Biochemist: Which surface of the target does the binder cover? We have a Bet v I/major latex protein domain-containing protein from Pentapetalae, and a nanobody, numbered sequentially.

Target: MALAIQSTEISGDGGAGTISQINFAEGSQVKFIKNRVDELDEKNFWFKYSLIEGDGMMDKLENITYEVKLESTADGGSINKMTSTYHTKGDFVLTEEEIRAGKEKVLAMYKVGEAYLLQNPDAYA

Starting nanobody: EVQLVESGGGLVQAGESLRLSCAASGSIFFIEFSGWYRQPPGKQREGVAAIMLFDSTVYAESVKGRFAISKANAKNTVYLQMNSLRPEDTAVYYCKVIRLVRGYWGQGTQVTVSS

The predicted pose of the binder on its target:
Amino acid sequence: MALAIQSTEISGDGGAGTISQINFAEGSQVKFIKNRVDELDEKNFWFKYSLIEGDGMMDKLENITYEVKLESTADGGSINKMTSTYHTKGDFVLTEEEIRAGKEKVLAMYKVGEAYLLQNPDAYA
Amino acid sequence: EVQLVESGGGLVQAGESLRLSCAASGSIFFIEFSGWYRQPPGKQREGVAAIMLFDSTVYAESVKGRFAISKANAKNTVYLQMNSLRPEDTAVYYCKVIRLVRGYWGQGTQVTVSS
């Protein structure tokens, strides 16, 4: 996998307004992304954050907002659900292929993040 | 603040199974990452398995196919099912979570696998 995390930078305490920047290793299609925590609701089990900058994926986008909510399942368990909303610049319209490619990049970033965190016990300490 | 308590460790024979639990308390729902790490005797702490907010998992190569991580969100508990244990799995096992870009560690639980 060519996508790997080089470093992370955090500004804030994890609450609303916190900025997290992830820098990727040379050769990646994405050089960095920057996320902002928008809102948390611990009692109602949801939070919102936004991708506000991302080299290589923000040409047509102002941002992408994500809402993550814990929902009950019929078997008495629970799952986390993510809803994403794409906010385009001006009159741009994303094609289905552009949306699919963007989702694939986000999934790849999550997978790289998992490996990075497992291999780096001191991250976010 | 998040507090973590590991349990389920012990002394077992090679080939046996153990299930570790890591119970989280405090401000706990928005845990982005939950993982198990271990520190073998005389070695540095190493990653074993992790599960992310959306249930994606990753494992160290040495435990793939033998260990399974899971979580029960309603119980705020992360589990590590360890099957086909080997003497080289002997270590203190630690739970770590990341919540709101901060890491929290448990106290550790000893797993000893005798031949």
């Amino acid at each position: 996998m060519a996508l790997a995390i080089q470093s992370t930078e955090i500004s804030g305490d994890g609450g609303a307004g916190t900025i997290s920047q992830i820098n990727f290793a040379e050769g990646s299609q994405v050089k960095f992304i920057k996320n902002r925590v928008d809102e948390l609701d611990e009692k109602n089990f949801w939070f919102k954050y936004s991708l506000i900058e991302g080299d290589g994926m923000m040409d047509k986008l102002e941002n992408i907002t994500y809402e993550v909510k814990l929902e009950s399942t019929a078997d008495g368990g629970s799952i986390n659900k993510m809803t994403s909303t794409y906010h385009t610049k001006g009159d741009f319209v994303l094609t289905e292929e552009e949306i699919r490619a963007g989702k694939e990049k986000v999934l790849a970033m999550y997978k790289v993040g998992e490996a990075y965190l497992l291999q780096n016990p001191d991250a976010y300490a | 603040e998040v507090q973590l308590v590991e349990s389920g460790g012990g002394l077992v024979q090679a080939g046996e199974s153990l299930r570790l639990s890591c119970a989280a308390s405090g401000s706990i729902f928005f845990i982005e990452f939950s993982g198990w790490y271990r520190q073998p005797p005389g070695k540095q702490r190493e990653g074993v398995a992790a599960i992310m907010l959306f249930d994606s998992t990753v494992y160290a190569e040495s435990v793939k196919g033998r260990f399974a991580i899971s979580k029960a969100n309603a119980k705020n508990t992360v589990y590590l099912q360890m099957n086909s244990l080997r003497p080289e799995d002997t270590a203190v096992y630690y739970c770590k979570v990341i919540r709101l870009v901060r890491g929290y560690w448990g106290q550790g639980t000893q797993v000893t696998v005798s031949s």

Structural biologist: It covers hydrophobic strand residues, including the target's F45, F47 and V68, the helix bearing E114, L117 and L118, and the tail around Y124. All structures and outcomes here are computed, with no experimental confirmation.

Biochemist: Take the binder's M52, in CDR2, touching the target's E114. Would M52F make predicted binding worse or better?

Structural biologist: Neither. The ring adds the target's L117, but binder T57 loses a backbone hydrogen bond to target K111, perhaps offsetting that.

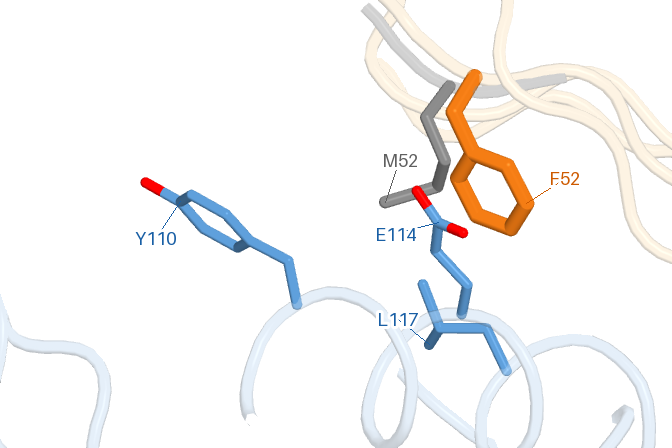
M52F beside target E114 and L117, with the old side chain gray, the new orange and target residues blue. The close-ups each come from a single predicted structure, whose polar contacts are dashed; a bond that most other predictions lack is treated as absent in the text.

Biochemist: Which way does M52K, also beside target E114, shift predicted affinity?

Structural biologist: Downward. Lysine touches E114 without forming a salt bridge, and binder L53 loses its backbone hydrogen bond to target N80. Partly burying a charge may be costly.

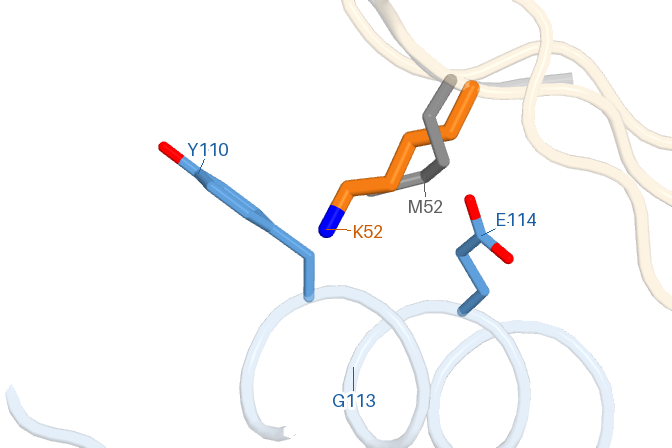
M52K with target Y110, G113 and E114.

Biochemist: Any predicted penalty from M52F+V101G? V101, in CDR3, meets the target's I10 and Y124.

Structural biologist: None, and no bonus either. F52 stays against E114, while glycine only grazes I10 and Y124, suggesting valine contributes little.

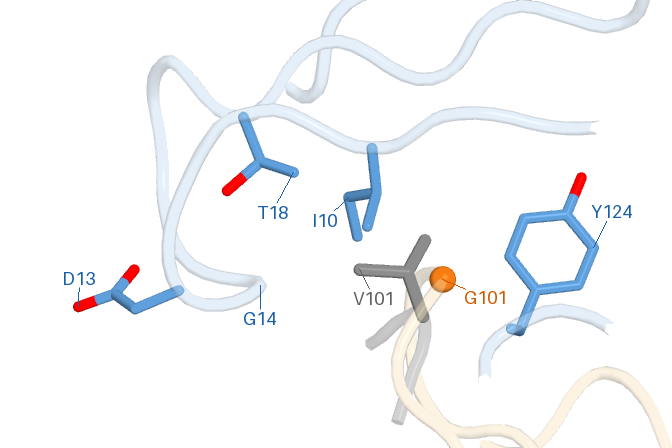
V101G with target I10, G14 and Y124.

Biochemist: F29, in CDR1, touches target F45 and L70; I98, in CDR3, touches L117 and Y124. Does F29R+I98P cost any predicted binding?

Structural biologist: Yes, a great deal, and the model cannot place the binder reliably. Arginine brings charge to a hydrophobic patch and proline constrains the loop; either could be responsible.

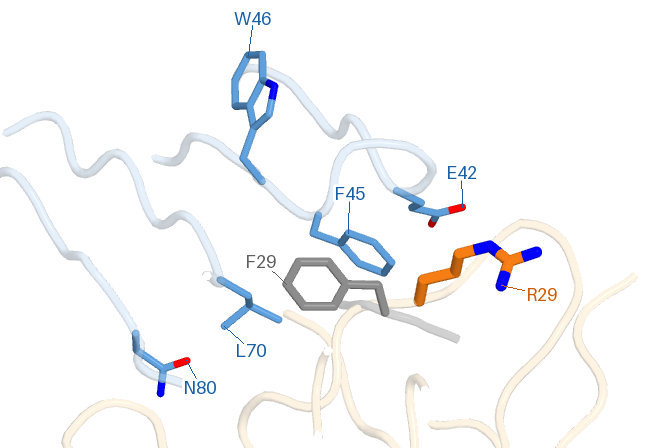
F29R with target E42, F45 and L70.

Biochemist: CDR3's G103 makes a backbone-to-backbone hydrogen bond with target Y124. Is G103Y a predicted improvement on the running best?

Structural biologist: No, a large step backward. Tyrosine lies against the target's Y124 and A125, but the hydrogen bond disappears. That close approach probably needs glycine's small size or flexibility.

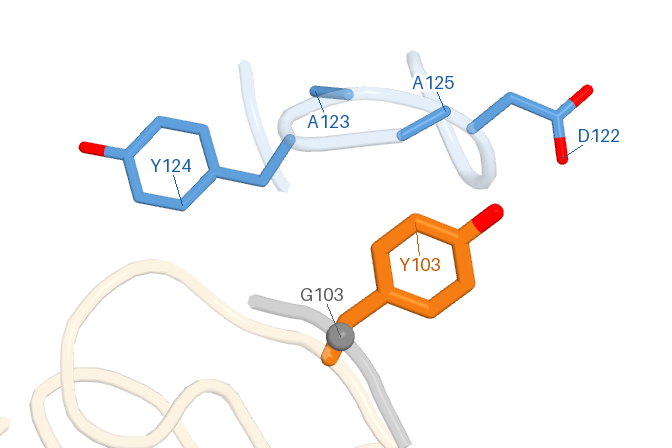
G103Y with target Y124 and A125.

Biochemist: M52Y+R99N changes the E114 contact and CDR3's salt bridge partner for target E42. Is this design predicted stronger, weaker or unchanged?

Structural biologist: Weaker. Y52 hydrogen-bonds to E114's backbone and reaches L117, but N99 finds no stable partner, and binder F29 leaves target F45 and L70. I suspect the missing salt bridge, though the substitutions came together.

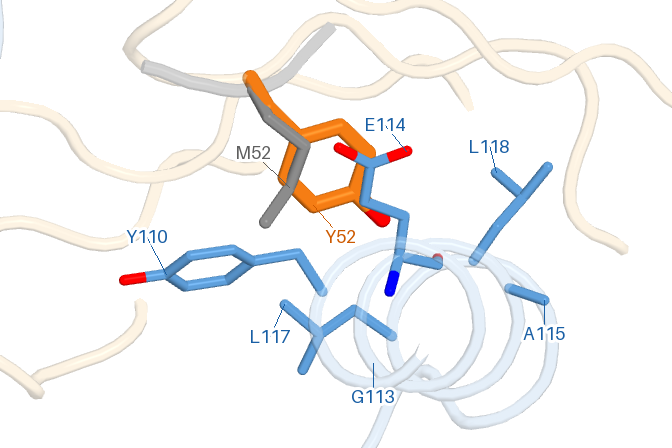
M52Y with target E114, L117 and L118.

Biochemist: CDR1's F33 rests on target L117, and CDR2's F54 on V68, N80 and M82. Would F33N+F54Y worsen or improve predicted binding?

Structural biologist: Worsen it greatly, leaving no trustworthy binding arrangement. Both add polar groups at largely hydrophobic contacts, and I cannot separate their effects.

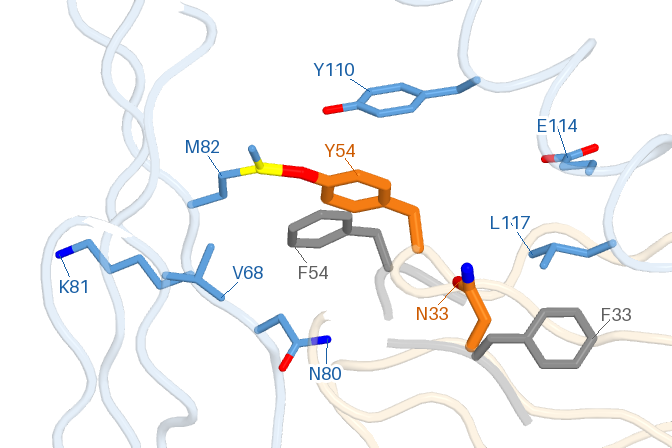
F33N+F54Y with target V68, N80, M82 and L117.

Biochemist: Where does F29L+M52F send predicted affinity? The old residues touch target F45 and L70, and E114, respectively.

Structural biologist: Upward, so this becomes the running best. L29 keeps F45 and trades L70 for E42, while F52 stays on E114. Since M52F alone is neutral, leucine probably supplies the gain, perhaps by fitting more easily.

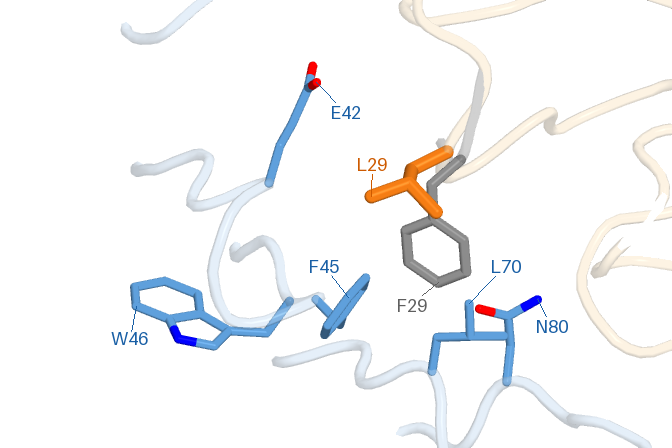
F29L with target E42, F45 and L70.

Biochemist: On that design, any predicted penalty from I98F, where isoleucine touches target L117 and Y124?

Structural biologist: Yes, a large one. Phenylalanine keeps only Y124, and binder K96 loses its hydrogen bond to target A123's backbone. The ring seems the wrong shape for this space.

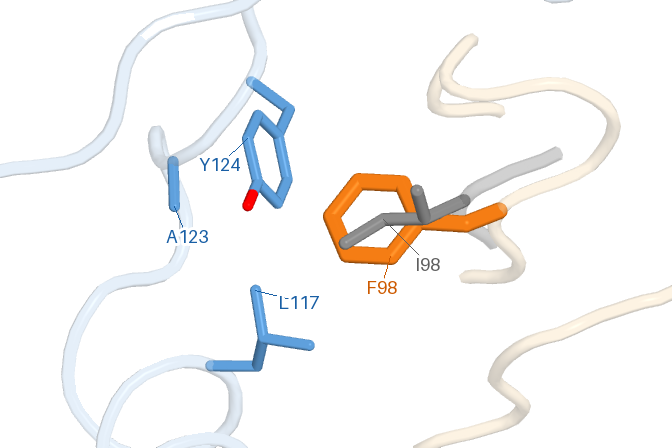
I98F with target L117, A123 and Y124.

Biochemist: Does F33M, at the contact with target L117, cost anything in predicted binding?

Structural biologist: No, it gains, and joins the running best. Methionine only brushes L117, so contacts don't explain this; a flexible side chain might let its neighbors settle.

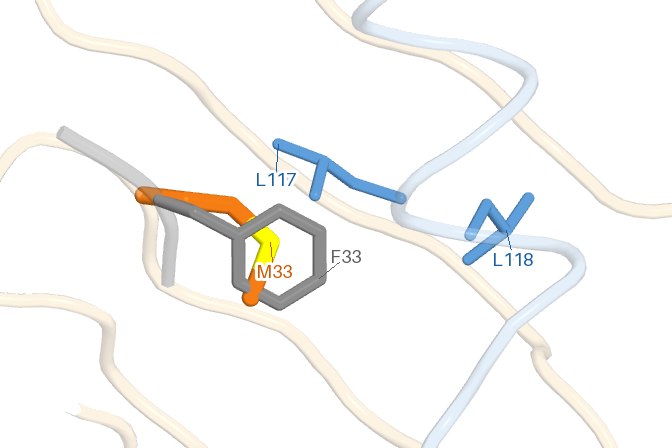
F33M with target L117 and L118.

Biochemist: With M33 present and I98 still against target L117 and Y124, is I98F a predicted improvement?

Structural biologist: No, a step backward. Again the ring misses L117, and now binder V101 loses target Y124. Isoleucine's compact, branched shape apparently fits better.

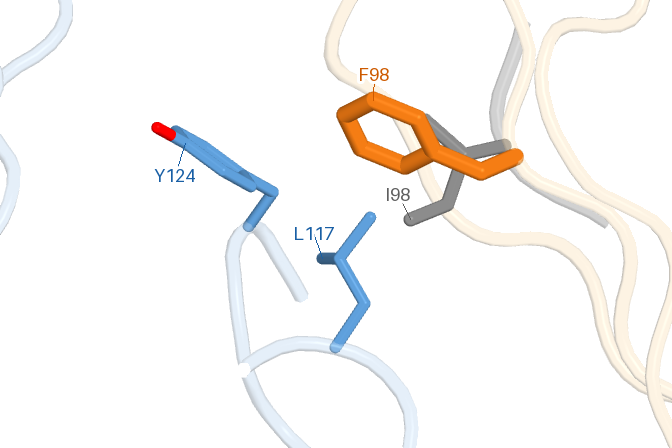
I98F with target L117 and Y124.

Biochemist: CDR1's F30 spans the target's D41, E42, F45, W46 and F47. Is F30I predicted stronger, weaker or unchanged?

Structural biologist: Weaker. Isoleucine retains only F47, and binder L29 loses target E42. This broad patch seems to need the ring's reach.

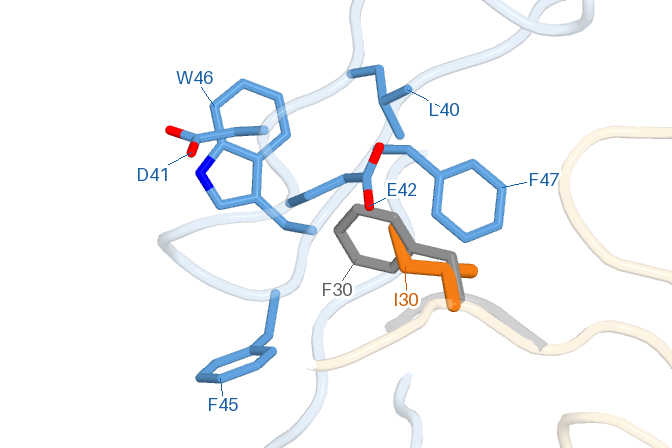
F30I with target E42, F45, W46 and F47.

Biochemist: F52 now lies against target E114 and L117. Would F52Y make predicted binding worse or better?

Structural biologist: Neither. Tyrosine keeps both and hydrogen-bonds to E114's backbone, which may merely repay the cost of shedding water. Its tolerance here also points toward R99N in the earlier M52Y+R99N loss.

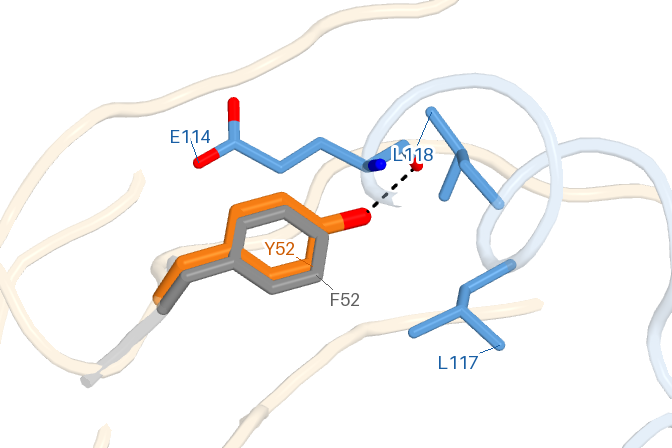
F52Y with target E114, L117 and L118.

Biochemist: M33 skims target L117, and G103 has its backbone bond to Y124. Which way does M33A+G103Y move predicted affinity?

Structural biologist: Sharply downward. Alanine also skims L117, while Y103 again gives up the backbone bond for contact with Y124 and A125. G103Y alone is damaging enough to explain this, leaving alanine's effect unknown.

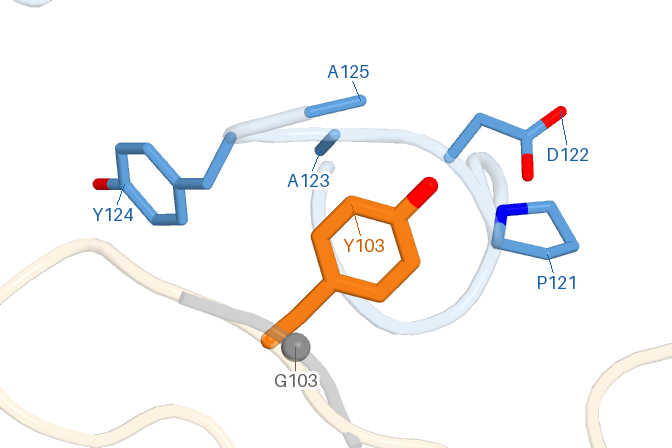
G103Y with target A123, Y124 and A125.

Biochemist: CDR2's Y59 hardly reaches target L118. Any predicted penalty from Y59F?

Structural biologist: None, and no bonus. Phenylalanine is equally peripheral, so the hydroxyl probably does little for binding.

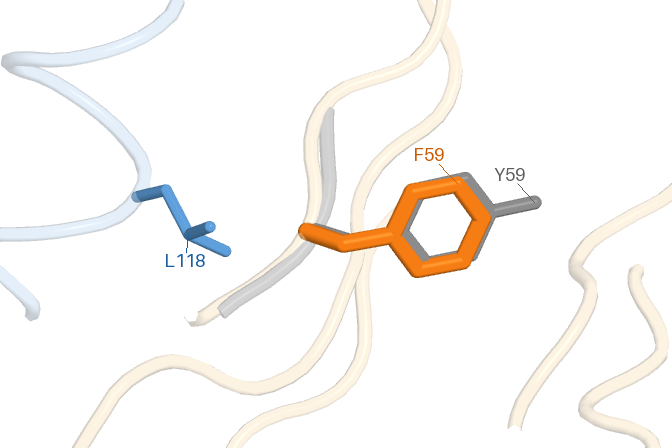
Y59F with target L118.

Biochemist: Does V101Y cost any predicted binding? Valine still touches target I10 and Y124.

Structural biologist: No, it gains, becoming the running best. Tyrosine keeps both and extends to the target's S20 and V37, probably filling space that valine and glycine leave empty. CDR1 rearranges too: binder S27 hydrogen-bonds to target E42 and binder I28 meets L70, while binder F30 releases E42, F45 and W46.

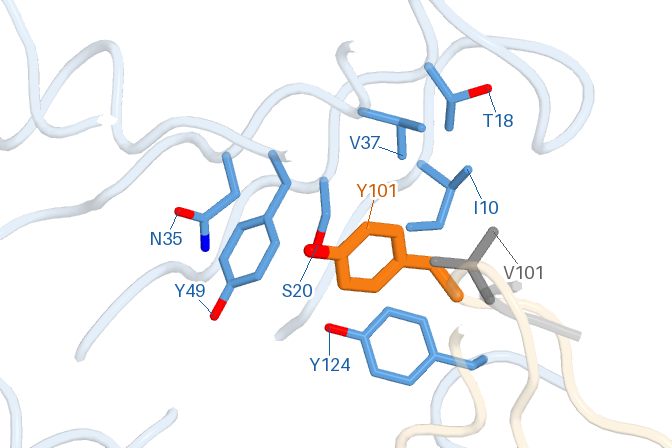
V101Y with target I10, S20, V37 and Y124.

Biochemist: Which design is best overall?

Structural biologist: The one carrying F29L+F33M+M52F+V101Y, predicted to bind far better than the start, with a confidently modelled interface.

Final nanobody: EVQLVESGGGLVQAGESLRLSCAASGSILFIEMSGWYRQPPGKQREGVAAIFLFDSTVYAESVKGRFAISKANAKNTVYLQMNSLRPEDTAVYYCKVIRLYRGYWGQGTQVTVSS

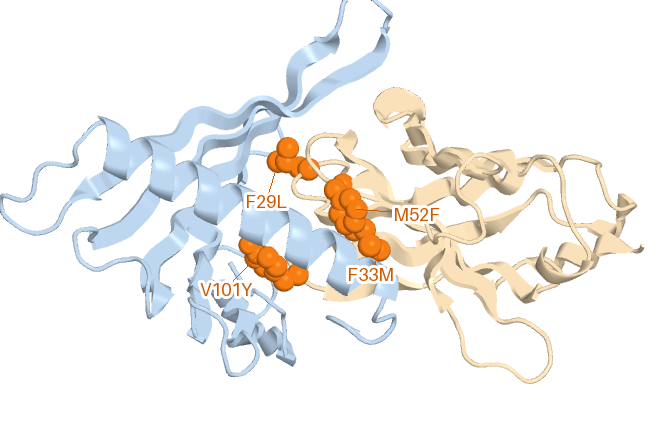
The final complex, target pale blue and binder pale orange, with side chains that differ from the start as orange spheres.

Biochemist: What does this target want from a binder?

Structural biologist: The predictions favor hydrophobic side chains of the right shape. On the binder, that means leucine at 29 and phenylalanine at 30 around the target's F47, methionine at 33 and isoleucine at 98 against L117, and tyrosine at 101 reaching the strands. Position 52 accepts methionine, phenylalanine or tyrosine. The predictions also favor keeping binder G103 for its backbone bond to target Y124 and, less certainly, binder R99 opposite E42 and F54 against V68 and M82.

They argue against lysine at 52, isoleucine at 30, phenylalanine at 98 and tyrosine at 103. Arginine at 29, proline at 98, asparagine at 33 and tyrosine at 54 are suspect, though each appears only within a damaging pair.